Refining a nanobody against a Cytophagales metallophosphoesterase

The target was a metallophosphoesterase from Cytophagales, possibly a single domain of the full protein. The site was a mostly helical surface, with a few loop residues, where leucines and a proline lay among acidic and other polar side chains.

The target sequence was: MNVLTISDLHGRTVWKKANTDAYDRVIFLGDYTDSHVFDDETIYGNLNEVIQCKLRQPDKFVLLIGNHDAQYLHFPYYRCSGFRERAQPELSALLTEHKDLFQIAHQQGNFLFTHAGATHKWLTHFLAETGYNAGEFTPDINLAGLLNEANQQAGSDRNRLFEVGLVRGGSNAFSGPVWADRSETIVDFLTGFQQVVGHTPVSDFTTTGNEAGSITYTDVLQTKTAFYEVIIPD

The binder was a nanobody of 117 residues, which began as: QWQLVESGGGLVQAGGSLRLSCTASGFTLRDFAVGWYRQTAGNEREWVAFIFSNGSTTYADSVKGRFTISRDNAKNTVYLQMNSLKPEDTAVYYCAAIRPSLGLISWGQGTPVTVSS

Folding the sequences together gives this model.
């Protein structure tokens, strides 16, 4: 399967240069919203165009939630820097009306896609109160499914998804998979998974780890127009 | 086990109406986004309308004002009411149930619609 990933848009329209027809799957890694450059109308219109892609080809497109998007989808919770007060009603309405099209995580084989990346410490913390055991992550039990289900209802499980550690200015012990900084994930990414993430800007696509577990940072759009490609066997 | 079945297609004269049904068995549609798509021979599928789990709806420009999508959770069914039909609406109509949180997209087998001029 030929997979294209598109990182943190923040209102940027350069994703339209991607030849999505050439790929079996296109995964938007989140952070469609908030910008230091683009106005509210541009951000809204660009997000709506991404939604139209999912509507037209629901088998091809996967839409993840980033930390900036979560503050509108779950308003008034999970507010972060760059919050756009004037745009909030319209962005929240757009995301809430289409919430069924978005997800926290996507898993395909041993590849795991989240906005920021999951750490072993955070996952252990998350599982301790959910009733799941670590051994339940066999080929038949999907971690992405658990993360996505946690997003469905207000409560402690959803709150853990959006936890913010000290490196990102929060007070939590560990950042969740929507917030974790590269400094948190690079030393504690999950064994058994090949993770692909955005969130932390990098100058080039950067992979740490090996076949037993790895994480790839793909958020380059601040400085160049490039999209991370991966071939997943199946 | 999990199955979507479309029904209600057929032959109709231009200006007429049809109501398509999409009924699920083996699973409950309540938590799914459900969409209608249509396809003519040799072309890619075109989305027509969506209804989301919260009841919100959206329509392709080509059908706005003529088609209405609705949901009856008690019957585990989504409907597409097609009014003021045109020959260009002739296609095989498919429904899809979408729940990304489960990694699921389920497609029906299709119901043909022919609109004669």
């Amino acid at each position: 399967m030929n997979v294209l990933t598109i990182s943190d848009l923040h209102g940027r329209t350069v994703w339209k240069k991607a030849n999505t027809d050439a790929y079996d799957r296109v995964i938007f890694l989140g952070d469609y919203t908030d910008s230091h450059v683009f106005d509210d109308e541009t951000i809204y219109g660009n997000l709506n165009e991404v939604i139209q892609c999912k509507l037209r080809q629901p088998d091809k497109f996967v839409l993840l939630i980033g930390n900036h998007d979560a503050q509108y989808l779950h308003f008034p919770y999970y507010r972060c820097s760059g919050f756009r007060e004037r745009a909030q009603p319209e962005l929240s309405a757009l995301l809430t009306e289409h919430k069924d099209l978005f997800q926290i995580a996507h898993q395909q084989g041993n590849f795991l896609f989240t906005h920021a990346g999951a750490t072993h410490k955070w996952l252990t913390h998350f599982l301790a109160e959910t009733g799941y055991n670590a051994g339940e992550f066999t080929p038949d039990i999907n971690l992405a499914g658990l993360l996505n289900e946690a997003n469905q209802q207000a409560g402690s499980d959803r709150n853990r998804l959006f936890e913010v550690g000290l490196v990102r200015g929060g007070s939590n012990a560990f950042s969740g998979p929507v917030w974790a900084d590269r400094s948190e994930t690079i030393v504690d990414f999950l064994t058994g998974f090949q993770q692909v993430v955005g969130h932390t800007p990098v100058s080039d696509f950067t992979t740490t780890g090996n076949e037993a577990g790895s994480i790839t940072y793909t958020d380059v759009l601040q400085t160049k127009t490039a999209f991370y490609e991966v071939i997943i066997p199946d | 086990q999990w199955q979507l079945v479309e029904s209600g297609g057929g032959l109709v004269q231009a200006g007429g109406s049809l109501r398509l049904s999409c009924t699920a068995s083996g699973f409950t549609l309540r938590d799914f986004a459900v969409g209608w798509y249509r396809q003519t021979a040799g072309n890619e599928r075109e989305w027509v309308a969506f209804i989301f789990s919260n009841g919100s709806t959206t329509y392709a420009d080509s059908v706005k004002g003529r088609f209405t999508i609705s949901r009856d959770n008690a019957k585990n069914t989504v409907y597409l009411q097609m009014n003021s039909l045109k020959p260009e609406d002739t296609a095989v109509y498919y429904c899809a149930a979408i729940r990304p949180s489960l990694g699921l997209i389920s497609w029906g087998q299709g119901t043909p619609v022919t609109v004669s001029s």

All structures and effects on binding were predicted by computation, and none was measured in an experiment. Residues were numbered sequentially along each chain, not by an antibody scheme. Each mutant was made from the working design, meaning the best so far, and compared with it.

In the starting model, the nanobody's framework covered target Leu55 to Asp59. Its CDR2 loop lay along target Thr96 to Leu101, and CDR3 reached across to target Asn148 and Glu149.

The first mutant had leucine in place of Ser101, a CDR3 residue that rested against target Asn148. The result was a large predicted loss. Leucine only grazed target Gly145, Asn148 and Glu149, and although binder Leu102 picked up Gly145, binder Pro100 left target Gln103. A bulky hydrocarbon probably suited this polar patch poorly.

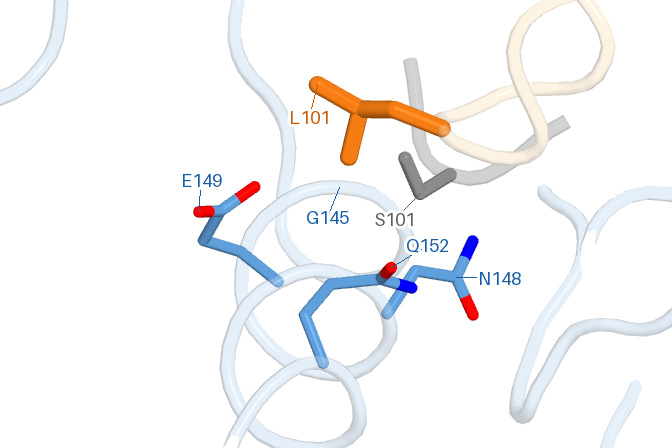
Leucine in place of Ser101 near target Gly145, Asn148, Glu149 and Gln152, with the old side chain gray, the new one orange and target residues blue. Here and below, any dashes link polar atoms that lie close in one sampled model; the text counts only contacts that most of the models share.

Next came glycine in place of Ser53 in CDR2, where both backbone and side chain had hydrogen-bonded to target Asp100. The calculation strongly disfavored it. Only the backbone bond survived, which suggested that the serine hydroxyl, a natural partner for a carboxylate, mattered.

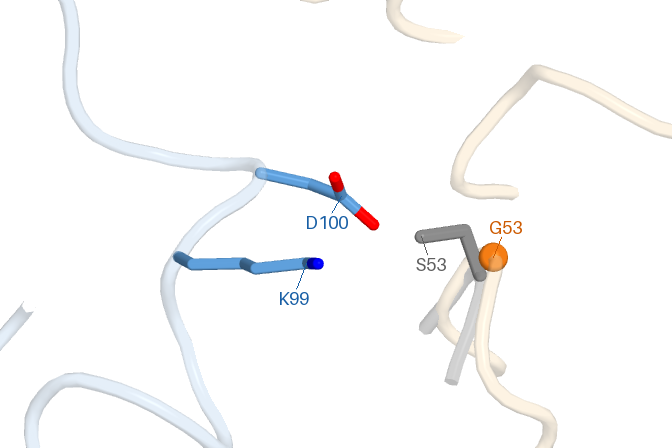
Glycine in place of Ser53, beside target Lys99 and Asp100.

A double mutant put leucine in place of Ser53, the partner of target Asp100, and arginine in place of Asn54, which hydrogen-bonded to the backbone of target Thr96. The pair was predicted to be deleterious. Leucine lay against Asp100 and kept the backbone bond, but had no hydroxyl to offer. Arginine gave up Thr96 and settled against the likewise positive target Lys99, while binder Pro100 lost target Gln103. Missing hydrogen bonds and charge repulsion were both plausible causes.

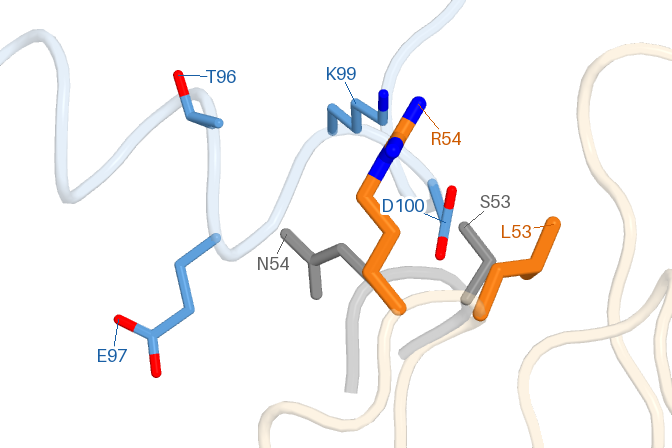
Leucine and arginine in place of Ser53 and Asn54, with target Thr96, Glu97, Lys99 and Asp100.

Tryptophan was then tried in place of Thr58, a CDR2 residue that just brushed target Leu55. This gave a predicted loss. The ring met target His98 and binder Ser101 gained a backbone hydrogen bond to target Asn148, but binder Pro100 again parted from target Gln103. These mixed changes did not clearly explain the outcome.

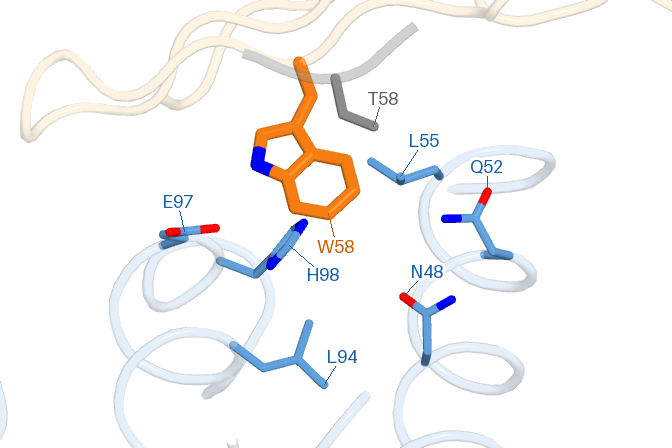
Tryptophan in place of Thr58, among target residues including Leu55, Glu97 and His98.

Another mutant carried isoleucine in place of Ser101, the neighbor of target Asn148. It was predicted to be strongly deleterious. Isoleucine made a backbone hydrogen bond to Asn148 and touched target Gln152, but the nanobody shifted on the target and its Pro100 lost target Gln103. As with leucine, a large nonpolar group seemed hard to accommodate here.

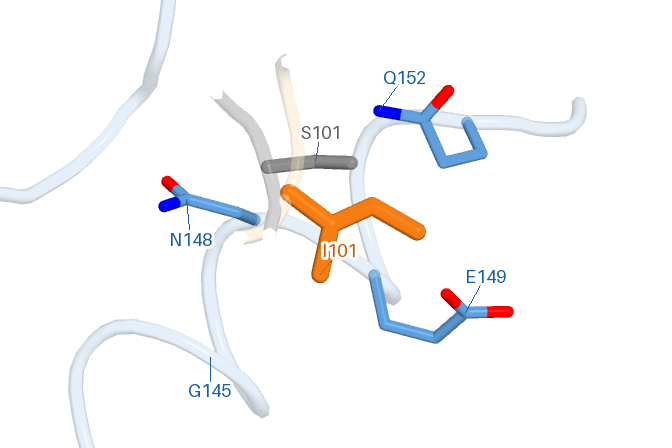
Isoleucine in place of Ser101, with target Gly145, Asn148, Glu149 and Gln152.

The following mutant combined threonine in place of Ser53, which bonded to target Asp100, with valine in place of Ile105, a CDR3 residue lying against target Pro58 and Asp59. The calculation favored it, and it became the working design. Threonine kept the backbone and side-chain hydrogen bonds and added close packing against Asp100, while valine touched the same residues as isoleucine. The added methyl group at position 53 may have improved the fit, although neither swap was tested alone.

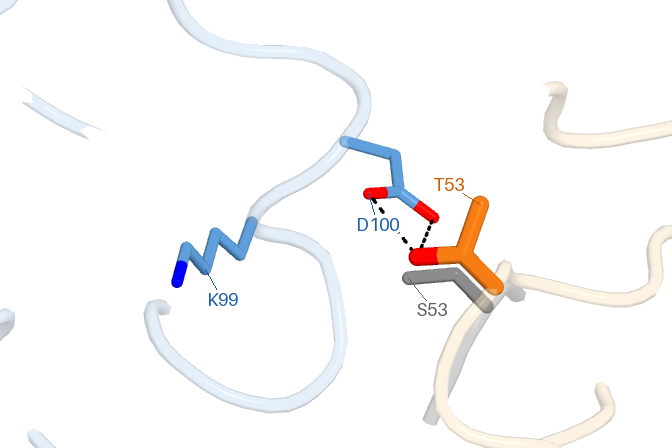
Threonine in place of Ser53, next to target Lys99 and Asp100.

On this background, arginine was put in place of Ser101. The serine now leaned on target Asn148, bonded to it through the backbone, and also hydrogen-bonded to target Glu149. The swap was predicted to be neutral and was not kept. Arginine retained the backbone bond and formed a salt bridge with Glu149, but binder Arg99 lost its own bridge to that residue. One ion pair had apparently just replaced another.

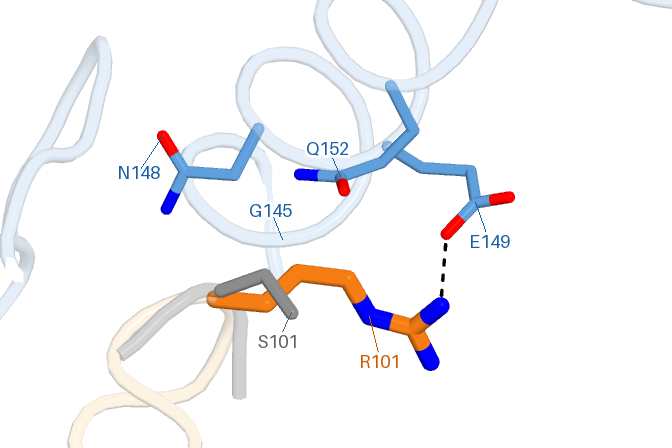
Arginine in place of Ser101, shown with target Gly145, Asn148, Glu149 and Gln152.

Phenylalanine in place of Ser56 altered a CDR2 residue that sat against target Glu97. A large predicted gain followed, and the swap joined the working design. The ring covered both Glu97 and target His98. Elsewhere, binder Asn54 regained its hydrogen bond to the target Thr96 backbone, the backbone of binder Pro100 bonded to target Gln103, and binder Phe50 lost a contact with target Leu101. The broad aromatic face probably buried helix surface that serine could not reach.

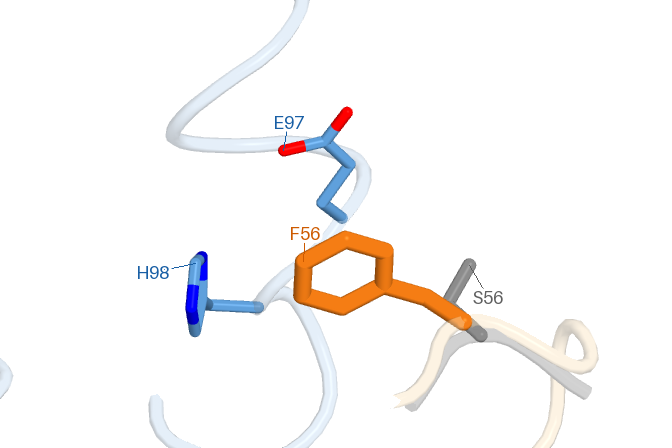
Phenylalanine in place of Ser56, alongside target Glu97 and His98.

The next mutant had arginine in place of Phe50 and leucine in place of Pro100. The phenylalanine had touched target Leu55, and the proline had nestled against target Asp100 and Leu101 while its backbone bonded to target Gln103. The combination was heavily disfavored by the calculation. The nanobody could not be placed reliably, so no new contacts could be assigned. A charge beside a hydrophobic patch, or the loss of proline's rigidity in CDR3, might have been responsible.

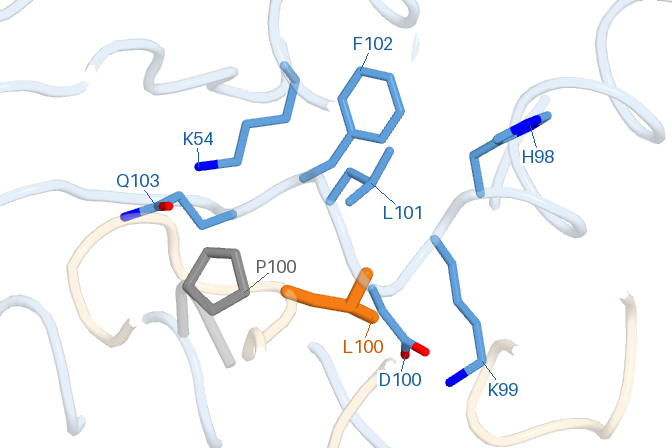
Leucine in place of Pro100, with the mutant laid onto the working design's pose near target Asp100, Leu101 and Gln103.

In CDR1, valine was tried in place of Ala33, which contacted target Asp100. The prediction was essentially unchanged, and alanine stayed. Valine touched the same aspartate, and its extra carbons seemed to find nothing further to cover.

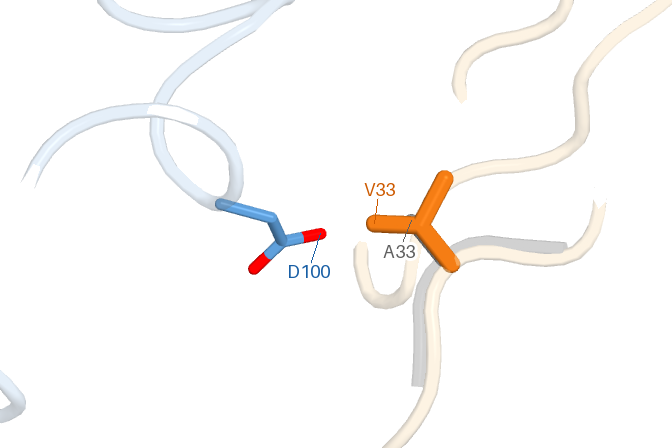
Valine in place of Ala33, by target Asp100.

Tyrosine in place of Thr53 replaced a residue that both hugged target Asp100 and hydrogen-bonded to it. The predicted loss was large. Only the backbone bond remained at this position, though binder Trp107 gained packing against target Asp59. Tyrosine's hydroxyl probably sat too far from the backbone to serve. Taken with glycine and leucine, this pointed to a need for a short hydroxyl-bearing side chain.

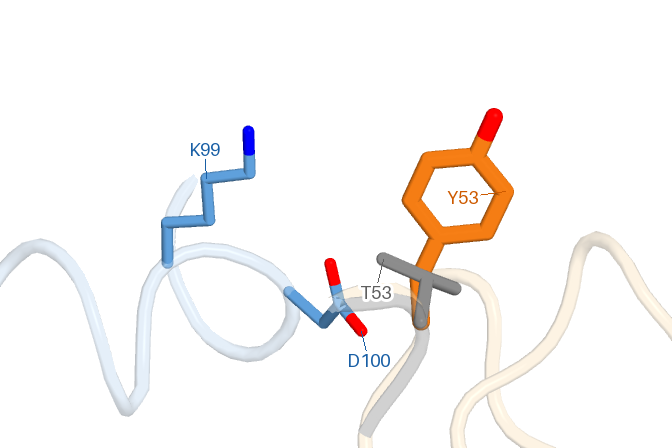
Tyrosine in place of Thr53, with target Lys99 and Asp100.

A further mutant paired tyrosine in place of Phe50 with methionine in place of Thr58. Both old residues faced target Leu55, the phenylalanine closely and the threonine only lightly. Together the swaps were predicted to be deleterious. Tyrosine still met Leu55, and methionine reached both Leu55 and target His98, so the contacts offered no clear explanation. As with tryptophan at position 58, added contact had not brought a better prediction.

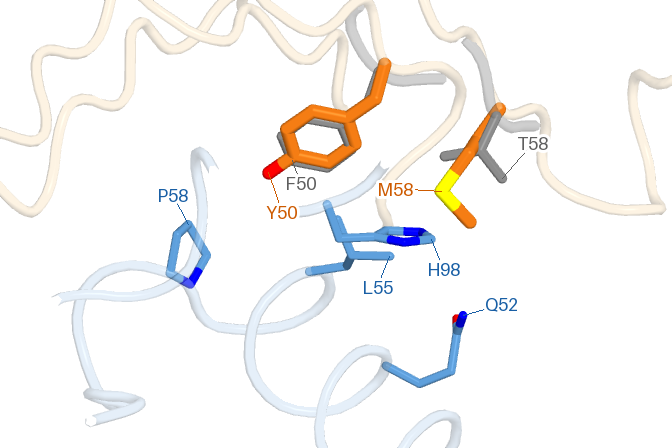
Tyrosine and methionine in place of Phe50 and Thr58, near target Gln52, Leu55, Pro58 and His98.

Threonine was then put in place of Ser101, which lay against target Asn148 and bonded to it through the backbone. The calculation had no clear preference, so serine remained. Threonine reproduced both interactions, suggesting that a small polar residue fitted where the larger, greasier isoleucine had not.

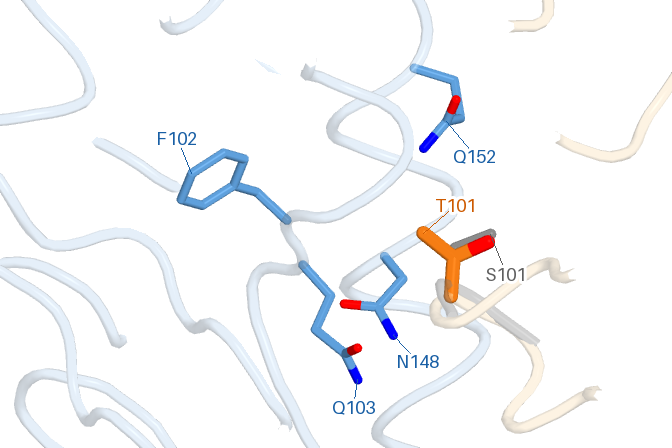
Threonine in place of Ser101, with target Phe102, Gln103, Asn148 and Gln152.

Two adjacent CDR3 swaps followed: leucine in place of Ile98, which rested on target Pro58, and histidine in place of Arg99, by now only in glancing contact with target Glu149. They produced a predicted loss. Leucine kept Pro58, histidine found no lasting partner, and binder Pro100 lost its backbone bond to target Gln103. A subtly reshaped loop or the removal of positive charge near Glu149 could have accounted for it.

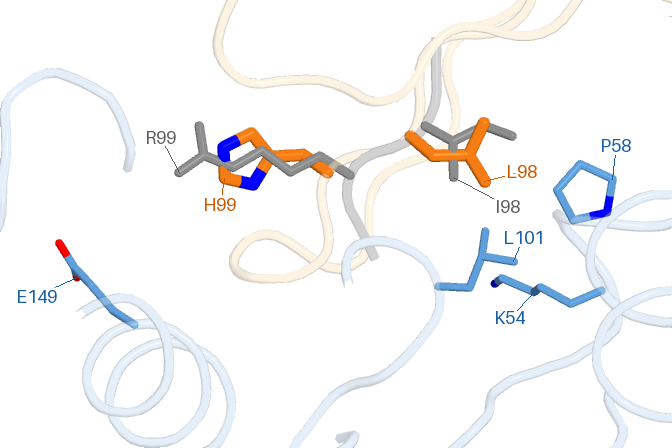
Leucine and histidine in place of Ile98 and Arg99, with target Lys54, Pro58, Leu101 and Glu149.

Serine in place of Asn54 was combined with alanine in place of Ser101, changing the partners of target Thr96 and Asn148 respectively. This mutant was predicted to be neutral and was set aside. The new serine lost the Thr96 bond and merely skimmed target Glu97, and binder Pro100 came away from target Asp100. Alanine preserved the packing and backbone bond with Asn148. Neither original side chain appeared essential, though opposing effects could have cancelled.

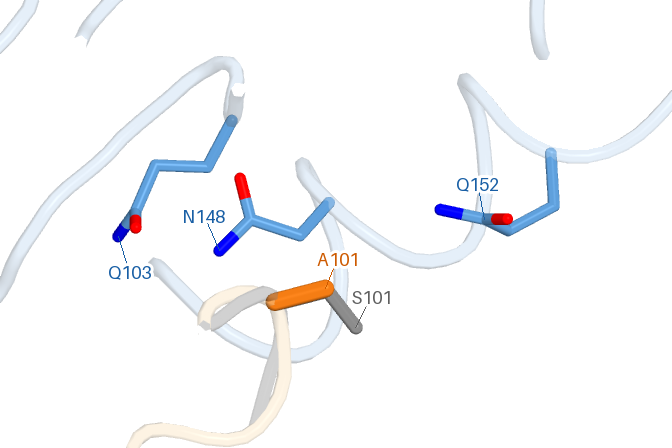
Alanine in place of Ser101, near target Gln103, Asn148 and Gln152.

Arginine in place of Asn54 was also tried with isoleucine in place of Val105. The asparagine had bonded to the target Thr96 backbone, and the valine had touched target Asp59. The calculation disfavored this mutant by a wide margin. The nanobody moved, neither new residue held a steady contact, and binder Pro100 lost target Asp100. Arginine was the likelier culprit, since isoleucine had fitted in the starting design, but its effect was never isolated.

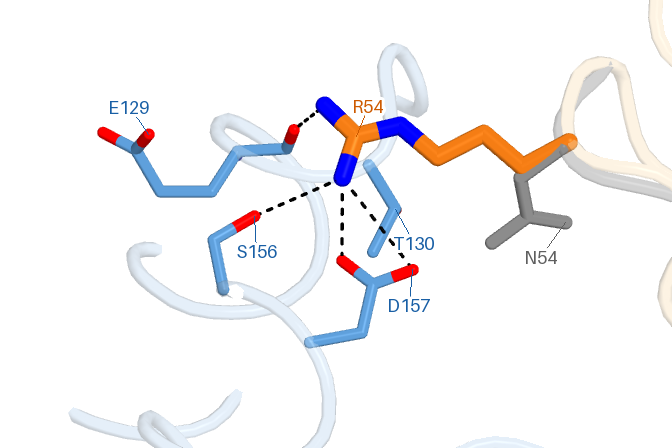
Arginine in place of Asn54, with the working design laid onto the mutant's pose near target Glu129, Thr130, Ser156 and Asp157.

The best design overall thus carried threonine in place of Ser53, phenylalanine in place of Ser56 and valine in place of Ile105. It showed a large predicted gain over the start, and its interface was modelled with confidence.

Its sequence was: QWQLVESGGGLVQAGGSLRLSCTASGFTLRDFAVGWYRQTAGNEREWVAFIFTNGFTTYADSVKGRFTISRDNAKNTVYLQMNSLKPEDTAVYYCAAIRPSLGLVSWGQGTPVTVSS

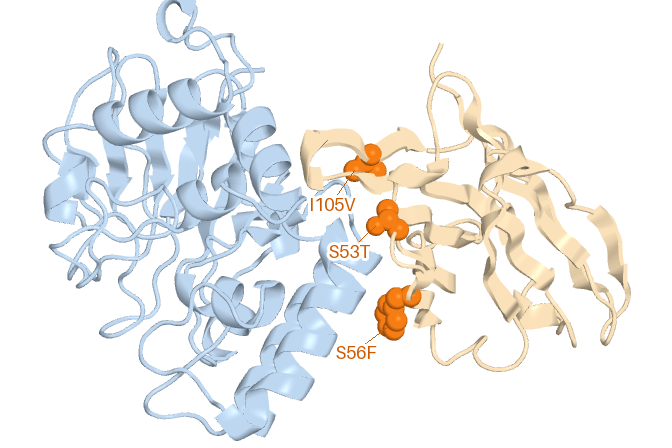
The whole final complex, with the target pale blue, the binder pale orange and the side chains that differ from the start as orange spheres.

Against this target, the predictions favored a binder that held target Asp100 with a short hydroxyl side chain at position 53 and laid an aromatic ring from position 56 over target Glu97 and His98. Binder Phe52 and Pro100 flanked target Asp100 and Leu101, while binder Tyr37, Trp47, Phe50, Ile98, Val105 and Trp107 formed a largely hydrophobic cover for the stretch from target Leu55 to Asp59. The importance of those supporting residues was inferred mainly from their contacts. Binder position 33 accepted alanine or valine, and position 101 tolerated small residues or arginine.

The predictions argued against leucine or isoleucine at binder position 101, and against glycine or bulky residues at 53. They also disfavored every mutant that enlarged binder Thr58, put arginine at 54, or altered binder Phe50 or the CDR3 run from Ile98 to Pro100, although most of that evidence came from paired swaps.